# A nanobody against bacterial single-stranded DNA-binding protein

The target is a single-stranded DNA-binding protein from Gammaproteobacteria, one of a family that protects exposed DNA strands during replication and repair.

Target sequence: MAGINKVIIVGRLGNDPELRTMPNGDSVAKISVATSTEWTDKVSGDKKQATEWHSIIAFRNLADIIGKYLKKGSQVYVEGKLRTRKWQAQDGTDRWTTEIIATG

Starting nanobody: QVQLAETGGGLVQPGGARTLSCAASESIDNLDMIGWYRQAPGKPRELVAEIDVLYGIKYGDSLKGRFTISRDNAANTVNLQMNNLAPEDTALYYCNAFAFDGSDFLEYWGQGTQVTVSS

Folding the sequences together gives this model.
Amino acid sequence: MAGINKVIIVGRLGNDPELRTMPNGDSVAKISVATSTEWTDKVSGDKKQATEWHSIIAFRNLADIIGKYLKKGSQVYVEGKLRTRKWQAQDGTDRWTTEIIATG
Amino acid sequence: QVQLAETGGGLVQPGGARTLSCAASESIDNLDMIGWYRQAPGKPRELVAEIDVLYGIKYGDSLKGRFTISRDNAANTVNLQMNNLAPEDTALYYCNAFAFDGSDFLEYWGQGTQVTVSS
């Protein structure tokens, strides 16, 4: 029961938001947000970069805001929670997807 | 593939109560939203209640106060408690669920369970 599940991301959208409308008229949005870490390799002296992609899902009013104001390349601040789902691939193997459920 | 199965429908006298249950073939924790819609003859389908993965609840505009949605994670069901039923509540009640699985928006519907309130 106890524990903290909190995510804070500042990054940029890799694509335009994916939007859907539920039967009750409320929106659902999915965005992919990149964050990057840069460092200098101690051995070579070269600059290195790692990019992490975050899948973020939003509902209702937050999804509407995303659809109206964000596009590919937009910078975004997101608070949310991690959620991992199990789903089955077409070849019958289990797959796991971790997504951020946006709260703000 | 999630399958949804509704139970609890039937005939009810005015003023009566009834609980509908929606059982899912996979853990309801894997769903982003699950809830209930209803459709009376000659009317459009309308939201009754839904609960999201963050336990946020939304009720249909005219139904709040008489109906309560809850999740029973141990039973892997979503339940709709209906109180003080009236003839206008007569409808086919559907379980509905949504999930994003990383590649697409997936929508699931049950076959529905009939609730009939005799006048």

The site lies mostly on the target's β-strands. It combines nonpolar residues (Met22, Val28, Ile57, Phe59, Ile101) with basic ones (Arg20, Lys30, Arg60, Lys81, Arg83, Arg85), the acids Asp26 and Glu99, and a loop bearing Pro23 and Asn24. The nanobody meets it with all three complementarity-determining regions (CDRs) and part of its framework. Numbering runs sequentially along each chain and follows no antibody scheme.

All structures and outcomes here are computed predictions, untested by experiment. Each step is compared with the working design, the best sequence up to that point.

## Step 1: S103N and D104E

If S103N and D104E are made, binding is predicted to be comparable, and neither is kept. In CDR3, Asp104 forms a salt bridge with target Arg20, whereas the longer Glu104 finds no lasting partner. Residue 103 only grazes the target in either form. New packing of Phe100 against target Glu99 may help offset the lost bridge.

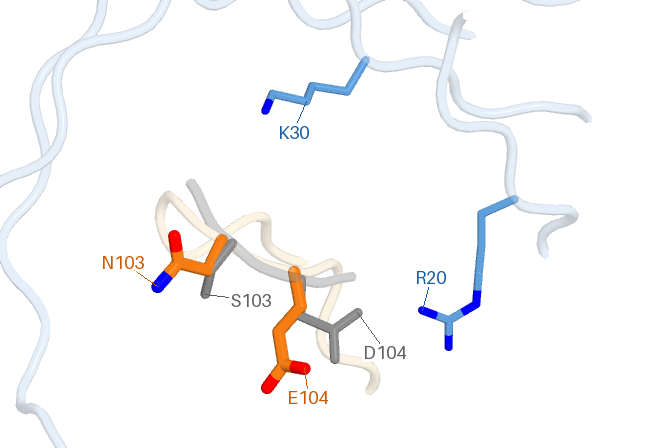
S103N and D104E near target Arg20 and Lys30, with old side chains in gray, new ones in orange and target residues in blue. These views use one predicted model apiece and draw its polar contacts as dashes; the text goes by what most predictions agree on, which may be fewer bonds.

## Step 2: D32W and G102W

The sequence containing D32W and G102W binds with much the same computed tightness and is set aside. In CDR1, Trp32 gives up the aspartate's salt bridges to target Arg83 and Arg85 but spreads from Phe59 onto Met22, Ile57 and Ile101. Trp102 replaces the glycine's backbone hydrogen bonds to target Lys30 and Glu99 with packing and bonds to Glu18 and Arg20. Added packing appears to balance the lost charge pairing.

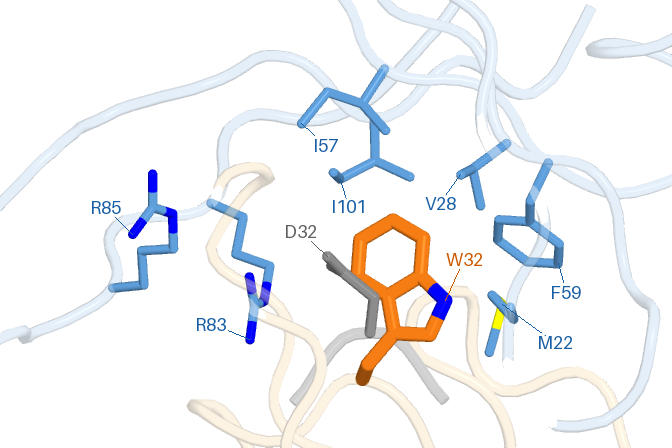
D32W among target Met22, Ile57, Phe59, Arg83, Arg85 and Ile101.

## Step 3: D32Y and F105L

According to the prediction, the D32Y and F105L variant binds about as well as the working design, which stays. Tyr32 also forfeits both salt bridges, but covers nonpolar surface and hydrogen-bonds to target Arg85 and Glu99, apparently another even exchange. In CDR3, Leu105 rests on target Arg20 and Val28, as the phenylalanine does.

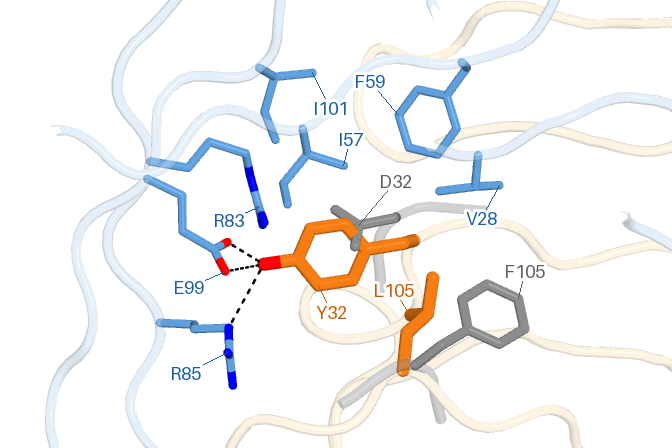
D32Y and F105L with target Val28, Ile57, Phe59, Arg85 and Glu99.

## Step 4: L31I, F100R and S103R

If L31I, F100R and S103R are made, the nanobody is expected to bind about equally well, so none is adopted. In CDR3, Phe100 lies against target Val28, Lys30 and Ile57. Arg100 retains the Ile57 contact and pairs with target Glu99, but both new arginines approach positive target side chains, so attraction and repulsion may cancel. CDR1 residue 31 remains marginal.

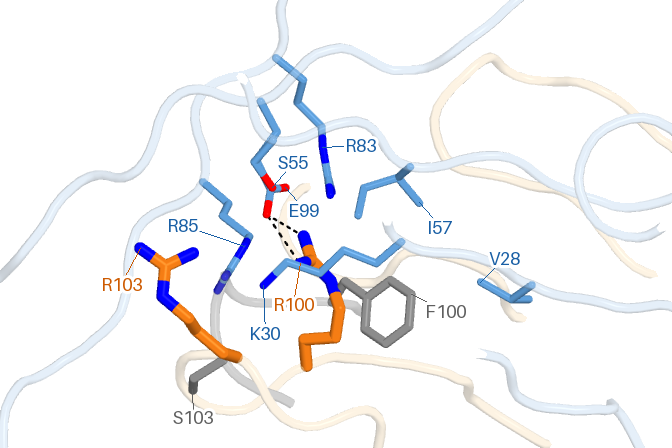
F100R and S103R near target Lys30, Ile57, Arg83, Arg85 and Glu99.

## Step 5: Y55G and E107S

With Y55G and E107S, binding is predicted to be better, and both enter the working design. Their own contacts do not explain the gain: before and after, CDR2 residue 55 has no stable partner and CDR3 residue 107 merely brushes target Pro23. The effect may be indirect, since Leu54 now reaches target Thr103 and Phe105 reaches target Ile57.

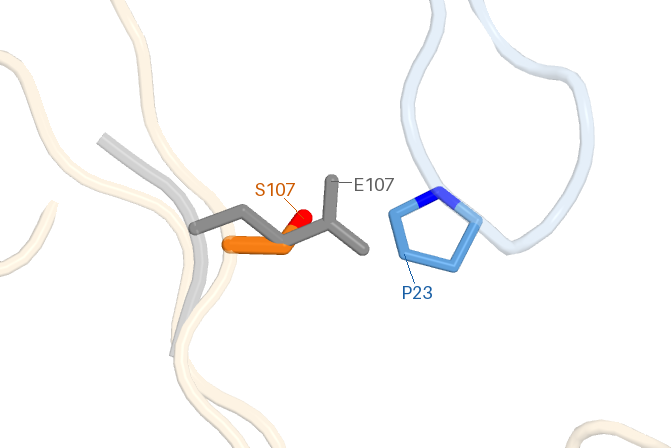
E107S beside target Pro23.

## Step 6: F100W

The sequence containing F100W binds with essentially unchanged tightness in the model, and Phe100 stays. Either ring lies against target Lys30 while the backbone hydrogen-bonds to target Arg85. The larger indole finds no additional partner.

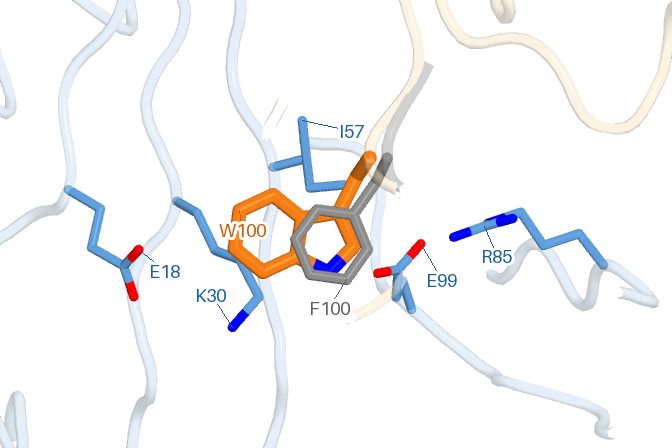
F100W with target Glu18, Lys30, Ile57, Arg85 and Glu99.

## Step 7: M33V and F100W

According to the prediction, the M33V and F100W variant binds better than the working design, which it replaces. In CDR1, Val33 preserves the methionine's contacts with target Met22 and Phe59 but no longer reaches Arg60. Trp100 adds packing against target Arg85. Since F100W alone is neutral, the gain points to the compact valine, acting alone or together with the tryptophan.

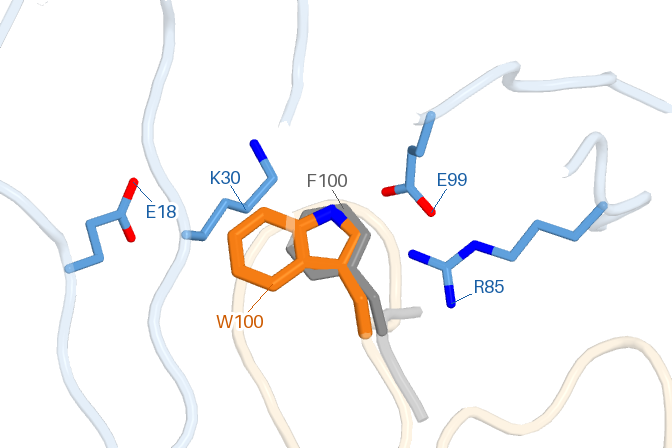
F100W with target Glu18, Lys30, Arg85 and Glu99.

## Step 8: K58H

If K58H is made, the nanobody is expected to bind about as well, and the lysine is retained. In CDR2, Lys58 pairs with target Asp26 but sits near the like charge of Arg60. Histidine loses that salt bridge and hydrogen-bonds to target Arg60, plausibly shedding an attraction and a repulsion together.

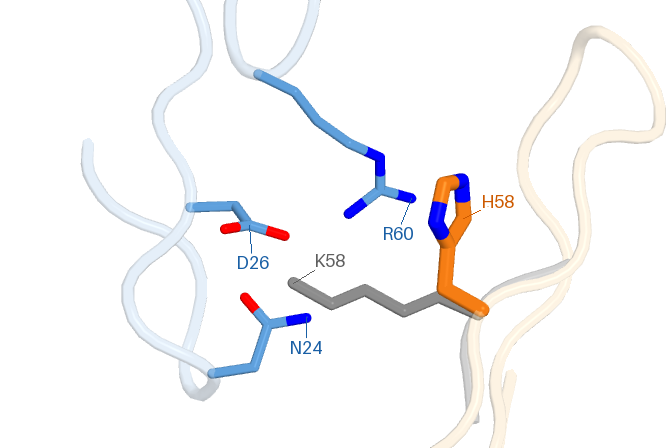
K58H near target Asn24, Asp26 and Arg60.

## Step 9: D32E, D52E and F105L

If D32E, D52E and F105L are made, predicted binding improves, and all three are carried forward. In CDR2, Glu52 keeps the aspartate's salt bridge to target Arg60 and adds packing against Phe59 and Arg60. Glu32 still pairs with target Arg83 but no longer with Arg85. Leu105 retains only target Val28 from the phenylalanine's broader footprint. This step alone cannot apportion the credit.

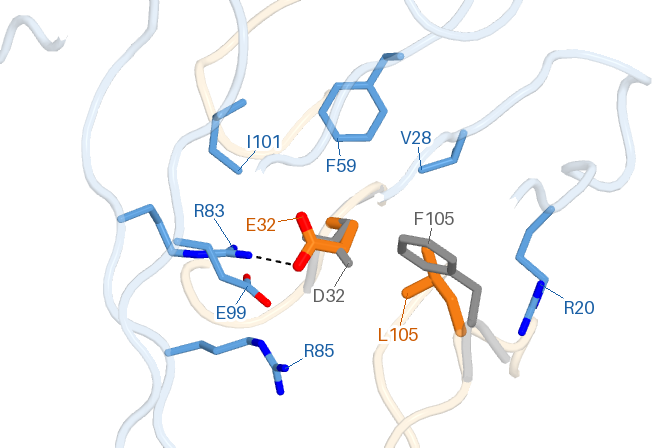
D32E and F105L with target Arg20, Val28, Phe59, Arg83 and Arg85.

## Step 10: E52D

The sequence containing E52D is computed to bind more loosely, so Glu52 stays. Shorter by one methylene, aspartate now scarcely reaches target Arg60, losing both the salt bridge and the packing on Phe59. This reversal isolates one edit from the previous step and, because the charge is unchanged, suggests that reach matters here.

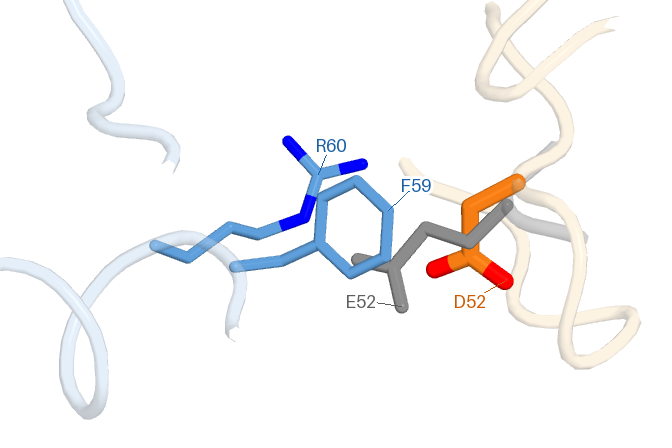
E52D beside target Phe59 and Arg60.

## Step 11: L54N and S107N

According to the prediction, the L54N and S107N variant binds far worse than the working design, and it is discarded. In CDR2, Leu54 lies against target Lys81 and Ile101, while Asn54 holds only Ile101. Residue 107 remains peripheral. A polar amide probably suits this surface less well than leucine, although the two edits are not separated.

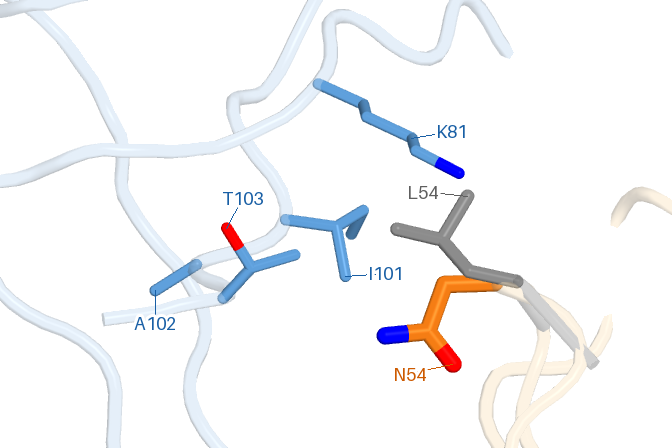
L54N with target Lys81, Ile101, Ala102 and Thr103.

## Step 12: D104L and L105F

If D104L and L105F are made, the nanobody is expected to bind much worse, and neither is kept. Leu104 cannot form the aspartate's salt bridge to target Arg20. Phe105 regains contact with target Arg20 and Lys30, but Trp100 leaves target Ile57 and Val53 leaves target Phe59. The lost bridge may contribute, though its harmless loss in step 1 suggests that context matters.

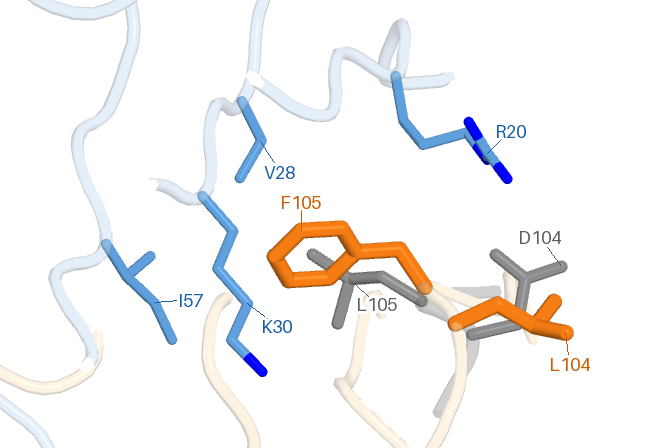
D104L and L105F near target Arg20, Val28, Lys30 and Ile57.

## Step 13: E52M and D104Q

With E52M and D104Q, binding is predicted to be far poorer, so both acids remain. Met52 packs against target Phe59 and Arg60 as glutamate does, but offers no charge, and Gln104 loses hold of target Arg20. Removing both salt bridges is a plausible cause, with the share of each unresolved.

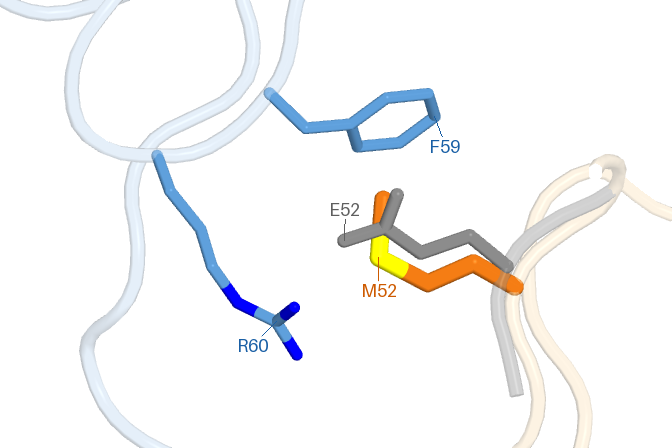
E52M beside target Phe59 and Arg60.

## Step 14: G56N

The sequence containing G56N binds more tightly in the model and becomes the working design. Neither glycine nor asparagine makes a persistent target contact at this CDR2 position, so the interface offers no explanation. Asparagine might restrict the loop's flexibility, but that is conjecture.

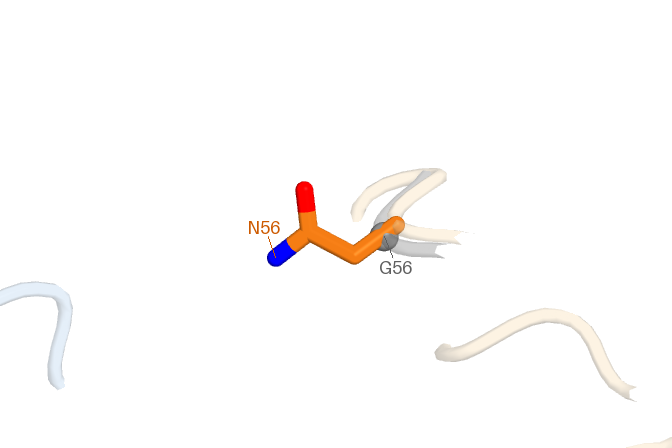
G56N, with no target residue close enough to be drawn.

## Step 15: E32G

According to the prediction, the E32G variant binds worse than the working design, and Glu32 stays. Glycine loses the salt bridge to target Arg83 and nearly all contact with Phe59. The aromatic replacements in steps 2 and 3 also lack the bridge but supply extra packing, so the likely difficulty is that glycine offers neither.

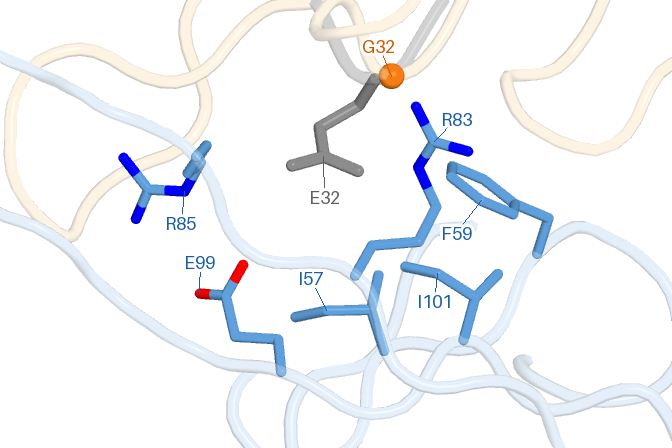
E32G among target Ile57, Phe59, Arg83, Arg85 and Glu99.

## Step 16: N96L and W100D

If N96L and W100D are made, the nanobody is expected to bind worse, and both are dropped. In CDR3, Leu96 turns a glancing contact with target Pro23 into packing. Asp100 forms salt bridges with target Lys30 and Arg85, but lies near the negative Glu99 and loses the tryptophan's packing on Lys30 and Ile57. The new charge pairs may be insufficient to repay those costs.

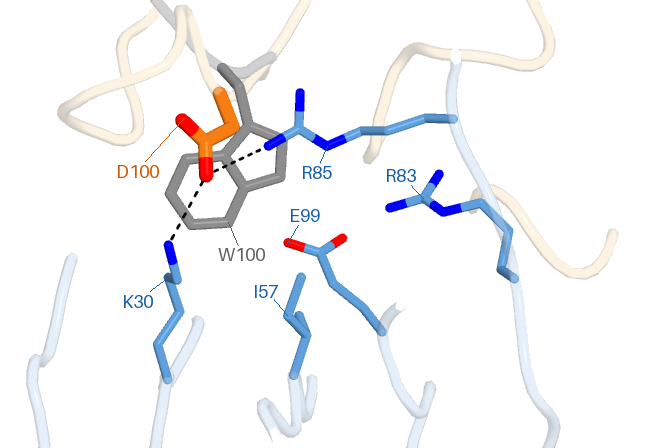
W100D with target Lys30, Ile57, Arg83, Arg85 and Glu99.

## Step 17: L54N, G102T and S107D

With L54N, G102T and S107D, predicted binding is far poorer, and the working design stands. Asn54 again loses target Lys81, Thr102 gives up the glycine's faint contact with target Arg85, and residue 107 still only skims target Pro23. The parallel with step 11 implicates L54N, although both steps also replace Ser107.

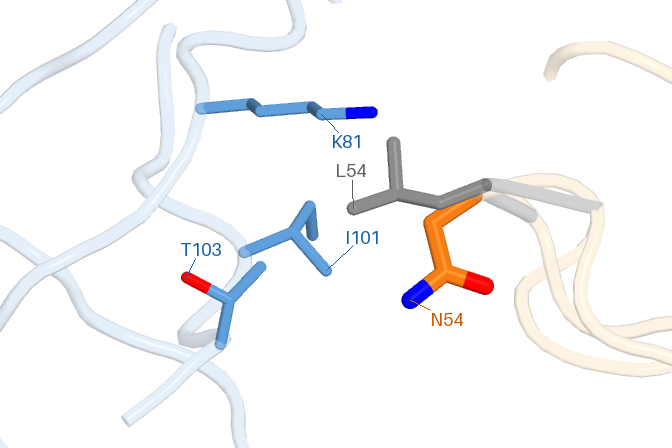
L54N near target Lys81, Ile101 and Thr103.

## The resulting design

The best design overall is the one reached in step 14, carrying D32E, M33V, D52E, Y55G, G56N, F100W, F105L and E107S. It is predicted to bind far better than the starting nanobody, with moderate confidence in the modelled interface.

Final sequence: QVQLAETGGGLVQPGGARTLSCAASESIDNLEVIGWYRQAPGKPRELVAEIEVLGNIKYGDSLKGRFTISRDNAANTVNLQMNNLAPEDTALYYCNAFAWDGSDLLSYWGQGTQVTVSS

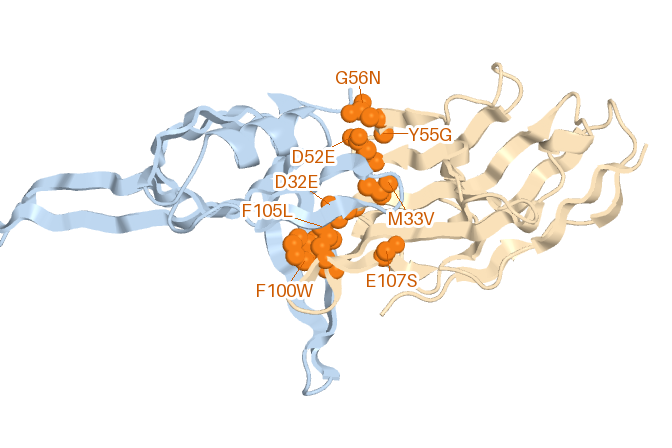
The final complex, with the target in pale blue, the nanobody in pale orange and side chains that differ from the start as orange spheres.

## What this target wants from a binder

The predictions favor acids that reach the target's arginines while packing on the surface beside them. The clearest case is Glu52, which engages target Arg60 and Phe59 better than aspartate does. Position 32 needs a side chain against target Phe59: glutamate adds a bridge to Arg83, and aromatic rings are tolerated in the combinations tried. Asp104, opposite target Arg20, appears worth retaining on less direct evidence.

Alongside these acids, the predictions favor nonpolar side chains: Val33 on target Met22 and Phe59, Leu54 on target Lys81 and Ile101, and a large residue such as Trp100 over target Lys30 and Ile57. The unedited Tyr37, Leu47, Phe98 and Trp109 cover the target from Arg20 to Asn24, though their importance is untested. Asn56 and the pair Gly55 and Ser107 are favored despite little or no direct contact.

The changes to avoid are shortening Glu52 and stripping the side chain from position 32. Combined edits also argue against asparagine at 54, aspartate at 100, and neutralizing 52 and 104 together. Even on this basic surface, an added salt bridge does not ensure better predicted binding when packing is given up to make it.